# Side-chain swaps in a nanobody designed against a putative pterin-4-alpha-carbinolamine dehydratase

Target sequence, from Litorimonas taeanensis: METLNPKDVAQDLDGWTGGDDFITKVFRFDDFAQAFGWMTQIAIIADKMDHHPEWFNVYNRVDVTLTTHDAGGVTEKDVTLAKAMEKAAT

Starting nanobody (VHH) sequence: DVQLVESGGGSVQAGGSLRLSCAASGKTYYLAMFGWFRQAPGKEREGVAAGFTFSGRRYYADSVKGRFTVSLDNAENTVYLQMNSLKPEDTALYYCAAAEEISAYYFEEEEYDYWGQGTQVTVSS

Folding the sequences together gives this model.
Amino acid sequence: METLNPKDVAQDLDGWTGGDDFITKVFRFDDFAQAFGWMTQIAIIADKMDHHPEWFNVYNRVDVTLTTHDAGGVTEKDVTLAKAMEKAAT
Amino acid sequence: DVQLVESGGGSVQAGGSLRLSCAASGKTYYLAMFGWFRQAPGKEREGVAAGFTFSGRRYYADSVKGRFTVSLDNAENTVYLQMNSLKPEDTALYYCAAAEEISAYYFEEEEYDYWGQGTQVTVSS
Repeated sequence: METLNPKDVAQDLDGWTGGDDFITKVFRFDDFAQAFGWMTQIAIIADKMDHHPEWFNVYNRVDVTLTTHDAGGVTEKDVTLAKAMEKAAT
Repeated sequence: DVQLVESGGGSVQAGGSLRLSCAASGKTYYLAMFGWFRQAPGKEREGVAAGFTFSGRRYYADSVKGRFTVSLDNAENTVYLQMNSLKPEDTALYYCAAAEEISAYYFEEEEYDYWGQGTQVTVSS
């Protein structure tokens, strides 16, 4: 499974940053209902992909970290999920 | 309105161990990232360990990998730094830091919102 350079991947995404083996972004919404609604929309996509985010929600904020554990880094699956997250947040 | 207080510093012989504690108080449930930094005399402050509060991710500088372990006790709002196999070059003032948001730049001081006042670690040969 091919890994990608996280910093390069994050550069092509709006508001993401790349660490050593992950990409991350903090999403903010108007309130809890909108944040949770967004999370449920992403959960459906993640479940279908069998690829899930590491994330944490407090009120209107969702802290997201994406990585592919069995690859030891960022893969196309992480990029695909990140793009879905962005599309659902607009 | 978060306050961080370090403790557990002191003097130890090379090869010894110390455990630092960082007690957090105030509005702590917003904290998403924590870090340990150190500053040796005449050097710039550097990150040595960091972690994301809720994901269990932990990161270490190459100079301390395998010797230092960072952990979190959510029930007591306390971050620990277990330092084993200490060397004279580990002598420094150690700072605890915390941030409300996670960041890929977890060893960059600018990413942290709250800082403790530091605790001295001295390792003699």

The site on this putative dehydratase spans several strands and an adjoining loop. On the strands, binder Tyr30 and Phe54 meet target Val58 and Phe56, respectively, while binder Glu101 pairs with target Arg28. At the loop, binder Phe52, Tyr59, Ala104 and Tyr106 gather around target Phe22.

All structures and outcomes here are computed predictions, not measurements. Each candidate is compared with the parent sequence, the best design up to that point. Residues belong to the binder unless marked as the target's, and numbering is sequential along each chain, with no antibody scheme applied.

## 1. Ala32Gly

Ala32Gly versus the parent sequence: the predicted advantage goes to the candidate, and the swap is kept. This CDR1 position only grazes target Arg61 and Asp63 with either residue, so the contacts do not explain the gain. Glycine may let the loop settle more comfortably.

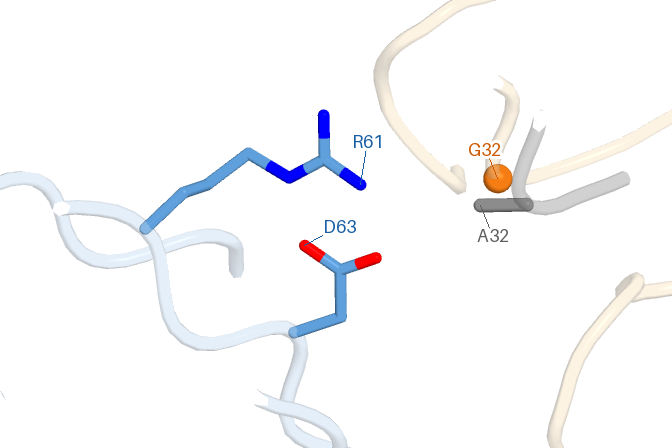
Ala32Gly, with the old side chain in gray, the new residue in orange, and target Arg61 and Asp63 in blue. In every panel, a dashed line is a polar contact in that particular model; some don't hold up in repeat predictions, and the text doesn't count them.

## 2. Tyr29Asp

After Tyr29Asp, the binder is predicted to hold the target about as tightly as the parent sequence does. Neither the ring nor the carboxylate makes lasting contact from this CDR1 position, which may explain the indifference. The parent sequence stays.

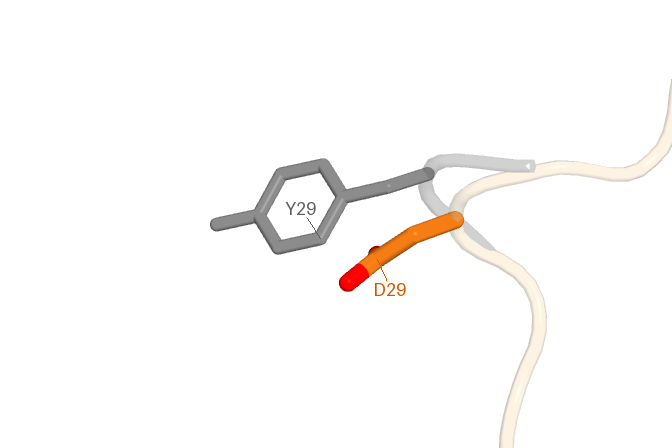
Tyr29Asp, with no target residue near enough to draw.

## 3. Glu109Pro

In summary, Glu109Pro is a neutral change in predicted binding and is not adopted. This CDR3 position does not engage the target before or after, and the loop apparently tolerates both losing a charge and gaining proline's rigidity.

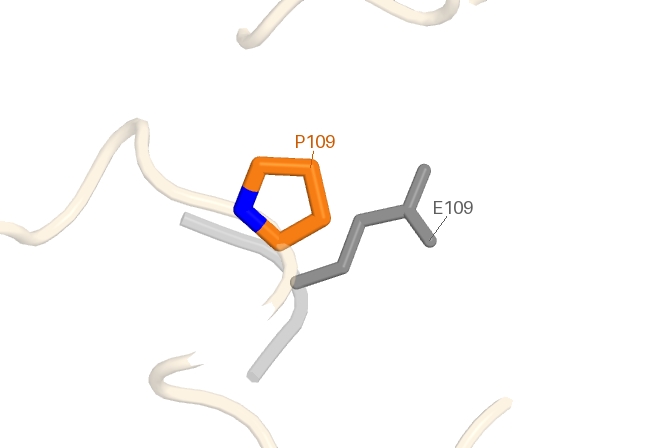
Glu109Pro, with no target residue within drawing range.

## 4. Phe54Met

The computed effect of Phe54Met on binding is neutral. Both side chains rest against target Phe56 from CDR2, suggesting that flexible, nonpolar methionine can stand in for the ring in this background. Phenylalanine is retained.

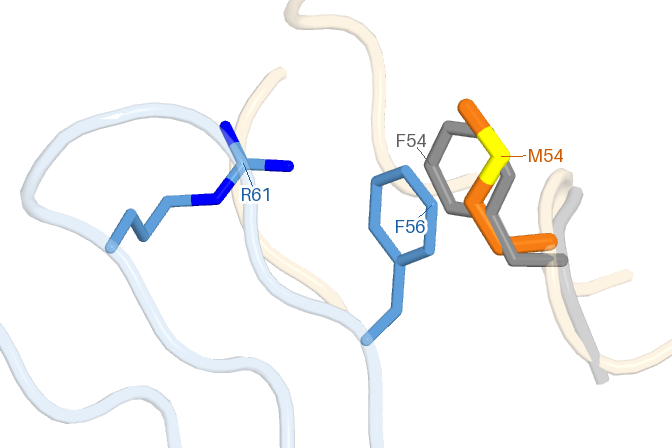
Phe54Met beside target Phe56 and Arg61.

## 5. Ile102Val

In the presence of Ile102Val, modelled binding appears diminished, and the swap is dropped. Both residues lie against target Asp63 from CDR3. Valine is also branched but is one carbon smaller, so it may fill the space over the strand less completely.

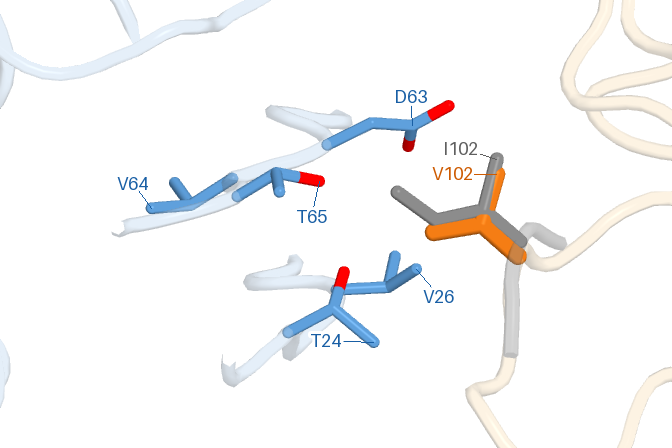
Ile102Val with target Thr24, Val26, Asp63 and Thr65.

## 6. Ala104Leu

Ala104Leu versus the parent sequence: a large predicted advantage to the parent, which stays. In CDR3, alanine nestles against target Thr17, Gly18 and Phe22, and its backbone hydrogen-bonds to that threonine. With leucine, the binder cannot be placed reliably. The target loop probably leaves room for a methyl group and little more.

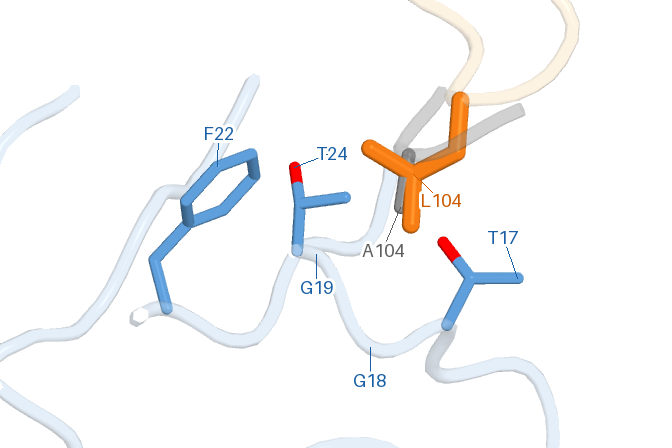
Ala104Leu with target Thr17, Gly18, Gly19 and Phe22.

## 7. Phe54Lys, Tyr59Met, Glu101Met and Ala104Gln

After Phe54Lys, Tyr59Met, Glu101Met and Ala104Gln, the binder is expected to hold the target far more loosely than the parent sequence does. No dependable binding arrangement emerges, and none of the swaps is kept.

In the parent, Phe54 meets target Phe56, Tyr59 meets target Phe22, and Ala104 fits against the target loop. Glu101 touches target Val26 and forms a salt bridge with target Arg28. Charging a nonpolar contact, removing a ring, crowding the loop and losing the salt bridge could each contribute, but their effects cannot be separated.

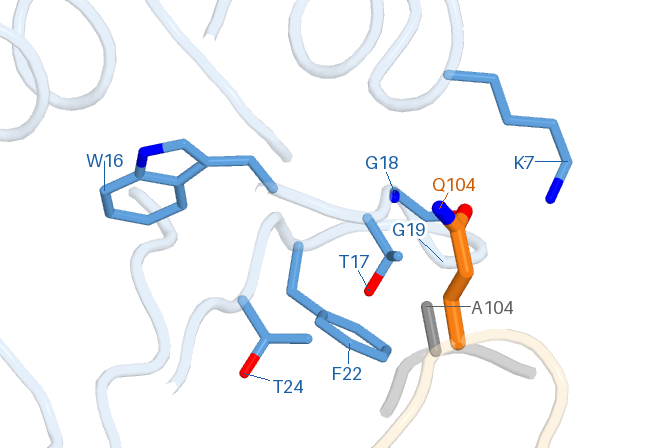
Ala104Gln, with the candidate overlaid on the parent's pose, near target Thr17, Gly18, Gly19 and Phe22.

## 8. Tyr105Phe

Tyr105Phe amounts to a neutral change in predicted binding. Either ring leans on target Thr17 from CDR3, so the tyrosine hydroxyl seems to add little. The parent sequence is unchanged.

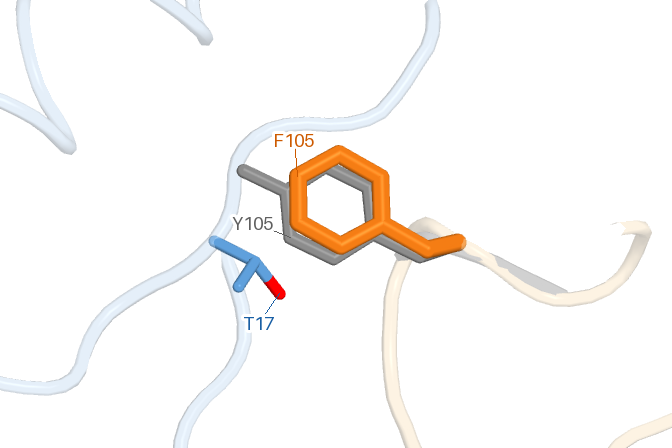
Tyr105Phe beside target Thr17.

## 9. Tyr29Asp, Ser55Asn, Tyr105Asp and Glu109Pro

The joint effect of Tyr29Asp, Ser55Asn, Tyr105Asp and Glu109Pro on predicted binding is positive, and all four are carried forward. In CDR2, Ser55 only brushes target Glu54, whereas the longer Asn55 hydrogen-bonds to it. Asp29 now skims target Phe56 and Val58, Asp105 gives up the contact with target Thr17, and Pro109 remains unengaged.

Elsewhere, Phe52 gains contact with target Thr65, and Phe54 with target Glu54 and Trp55. Arg57 leaves target Thr65, and Ala104 loses its backbone hydrogen bond. Because Tyr29Asp and Glu109Pro are each neutral alone, the new amide is a plausible contributor, but neither Ser55Asn nor Tyr105Asp is tested separately.

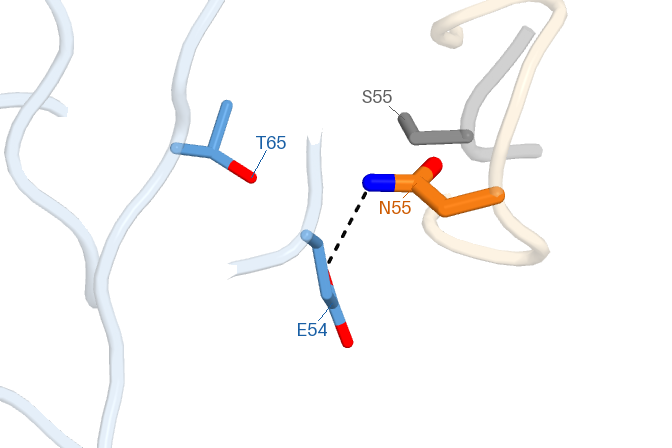
Ser55Asn with target Glu54 and Thr65.

## 10. Phe54Tyr

With Phe54Tyr present, modelled binding appears greatly diminished, so phenylalanine stays. The ring still covers target Glu54, Trp55, Phe56 and Asp63, and tyrosine adds a hydrogen bond to target Thr65. However, Phe52 loses that threonine, and Ile102 loses a backbone hydrogen bond to target Asp63. Fitting a hydroxyl into this snug spot seems to cost more than the new bond returns.

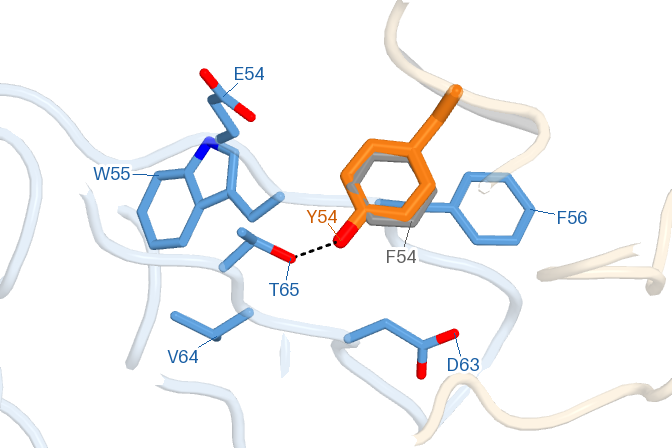
Phe54Tyr among target Glu54, Trp55, Phe56, Asp63 and Thr65.

## 11. Ser103Gly

Ser103Gly versus the parent sequence: a predicted tie, and serine stays. Serine makes no persistent contact from this CDR3 position, while glycine lightly touches target Phe22 and Thr24. Arg57 loses a hydrogen bond to target His69 and Ala104 parts from target Phe22, with no evident net cost.

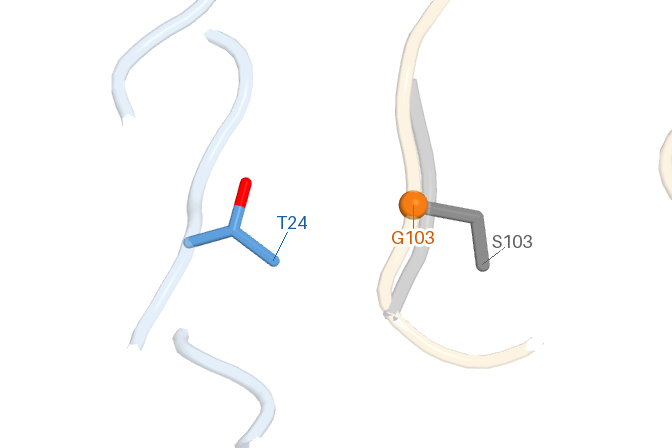
Ser103Gly near target Thr24.

## 12. Tyr30Leu

After Tyr30Leu, the binder is predicted to hold the target much more loosely than the parent sequence does, and the swap is discarded. Leucine preserves this CDR1 position's contact with target Val58 and its backbone hydrogen bond to target Arg61.

The differences lie elsewhere. Phe52 separates from target Thr65, and Arg57 and Tyr59 lose hydrogen bonds to target His69 and Asp21, although Ala104 regains its bond to target Thr17. The tyrosine may help set the angle at which the whole binder sits.

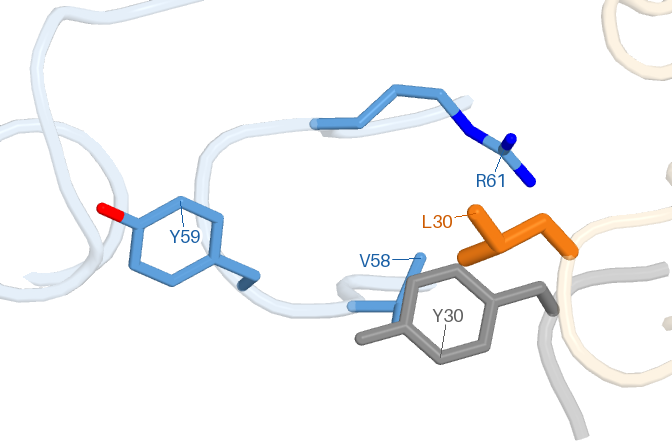
Tyr30Leu with target Val58, Tyr59 and Arg61.

## 13. Tyr30Phe, Phe54Tyr, Tyr59Leu and Ile102Leu

Taken together, Tyr30Phe, Phe54Tyr, Tyr59Leu and Ile102Leu are a large predicted setback, and the parent sequence stands. Phe30 keeps the tyrosine's contacts, but Tyr54 retains only target Phe56. Tyr59 lies against target Asp20 and Phe22 and hydrogen-bonds to target Asp21, whereas Leu59 merely grazes target Phe22. Leu102 reaches target Thr24 and Val26 but loses the backbone bond to target Asp63.

Among other shifts, Phe52 and Tyr106 lose target Thr65 and Phe22, respectively. Phe54Tyr is very costly alone and could account for the result, so the roles of the other swaps remain uncertain.

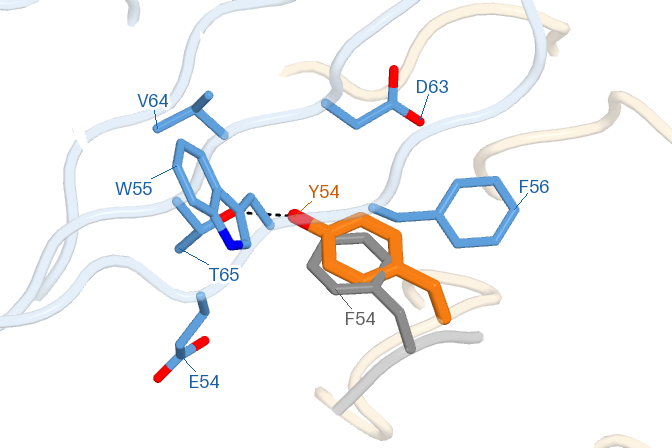
Phe54Tyr in the combined candidate, with target Glu54, Trp55, Phe56, Asp63 and Thr65.

## 14. Asp29Pro, Gly32Tyr, Phe52Leu and Tyr59Gln

The computed effect of Asp29Pro, Gly32Tyr, Phe52Leu and Tyr59Gln on binding is strongly negative, and none is adopted. The candidate yields no trustworthy complex. In the parent, Asp29 and Gly32 skim the target strands, Phe52 bridges target Phe22 and Thr65, and Tyr59 engages the target loop. Stiffening or crowding CDR1 and removing rings from CDR2 are all possible causes.

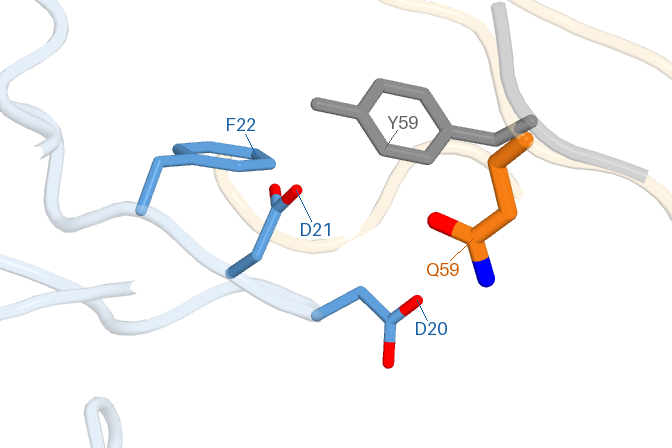
Tyr59Gln, with the candidate overlaid on the parent's pose, beside target Asp20, Asp21 and Phe22.

## 15. Arg57Leu

In the presence of Arg57Leu, modelled binding appears enhanced, and the candidate becomes the parent sequence. From CDR2, arginine forms salt bridges with target Asp21 and Glu54 and a hydrogen bond to target His69. Leucine only brushes target Glu54, Thr65 and His69.

Its neighbours gain, however: Asn55 settles against target Glu54 and hydrogen-bonds to target Thr65, while Tyr59 closes on target Asp21. Arginine's charge pairs may not repay the cost of immobilizing it and stripping away its water, and the shorter leucine may let CDR2 seat better.

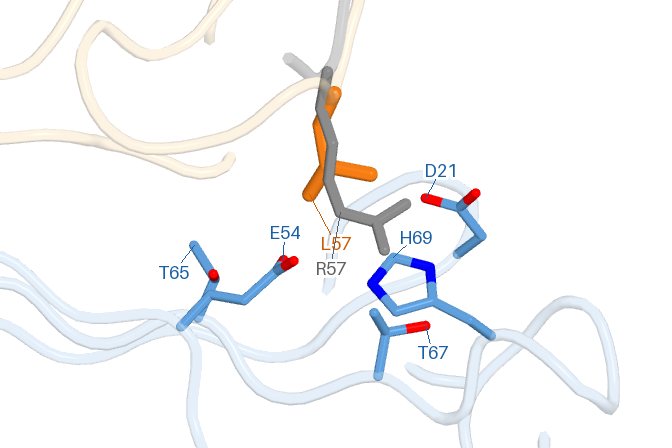
Arg57Leu with target Asp21, Glu54, Thr65 and His69.

## 16. Ser103Leu

Ser103Leu versus the parent sequence: a large predicted advantage to the parent, which is retained. Serine here just reaches target Thr24, and leucine leaves the binder without a credible placement. Since glycine is tolerated in an earlier parent, bulk is the likely problem, perhaps through a change in the shape of CDR3.

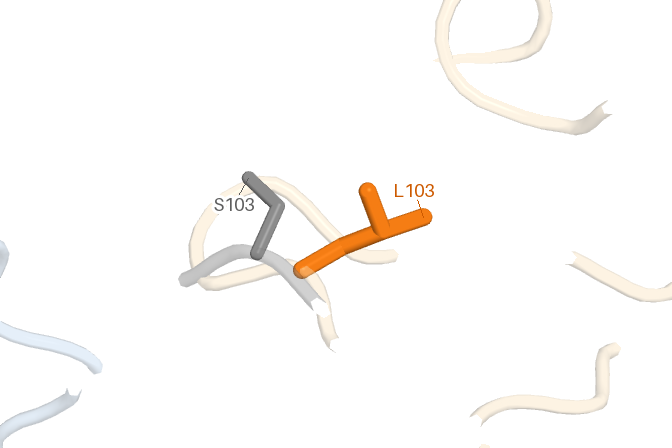
Ser103Leu, with no target residue close enough to show.

## The resulting design

Candidate 15 is the best overall, with far better predicted binding than the starting nanobody. It carries Tyr29Asp, Ala32Gly, Ser55Asn, Arg57Leu, Tyr105Asp and Glu109Pro.

Final sequence: DVQLVESGGGSVQAGGSLRLSCAASGKTDYLGMFGWFRQAPGKEREGVAAGFTFNGLRYYADSVKGRFTVSLDNAENTVYLQMNSLKPEDTALYYCAAAEEISADYFEPEEYDYWGQGTQVTVSS

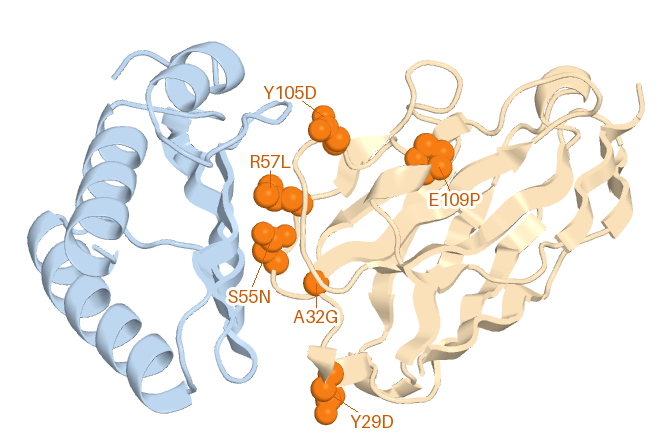
The whole final complex, with the target in pale blue, the binder in pale orange and the changed side chains as orange spheres.

## What this target wants from a binder

Along the strands, the predictions favor Tyr30 on target Val58, Ile102 on target Asp63, and a nonpolar residue such as Phe54 against target Phe56. Around target Phe22, the favored design keeps the rings of Phe52, Tyr59 and Tyr106. Its polar links join Asn55 to target Thr65, Tyr59 to target Asp21, Glu101 to target Arg28, and the backbones of Tyr30 and Glu100 to target Arg61. No single swap isolates the value of those three rings or these links.

The predictions also favor small residues at binder positions 32, 103 and 104, and leucine over arginine at 57, while positions 29, 105 and 109 accept some change. They disfavor bulk at 103 or 104, leucine at 30, valine at 102 and a ring hydroxyl at 54. On this surface, a hydrogen bond or salt bridge is best avoided when it comes at the expense of the neighbouring residues' modelled fit.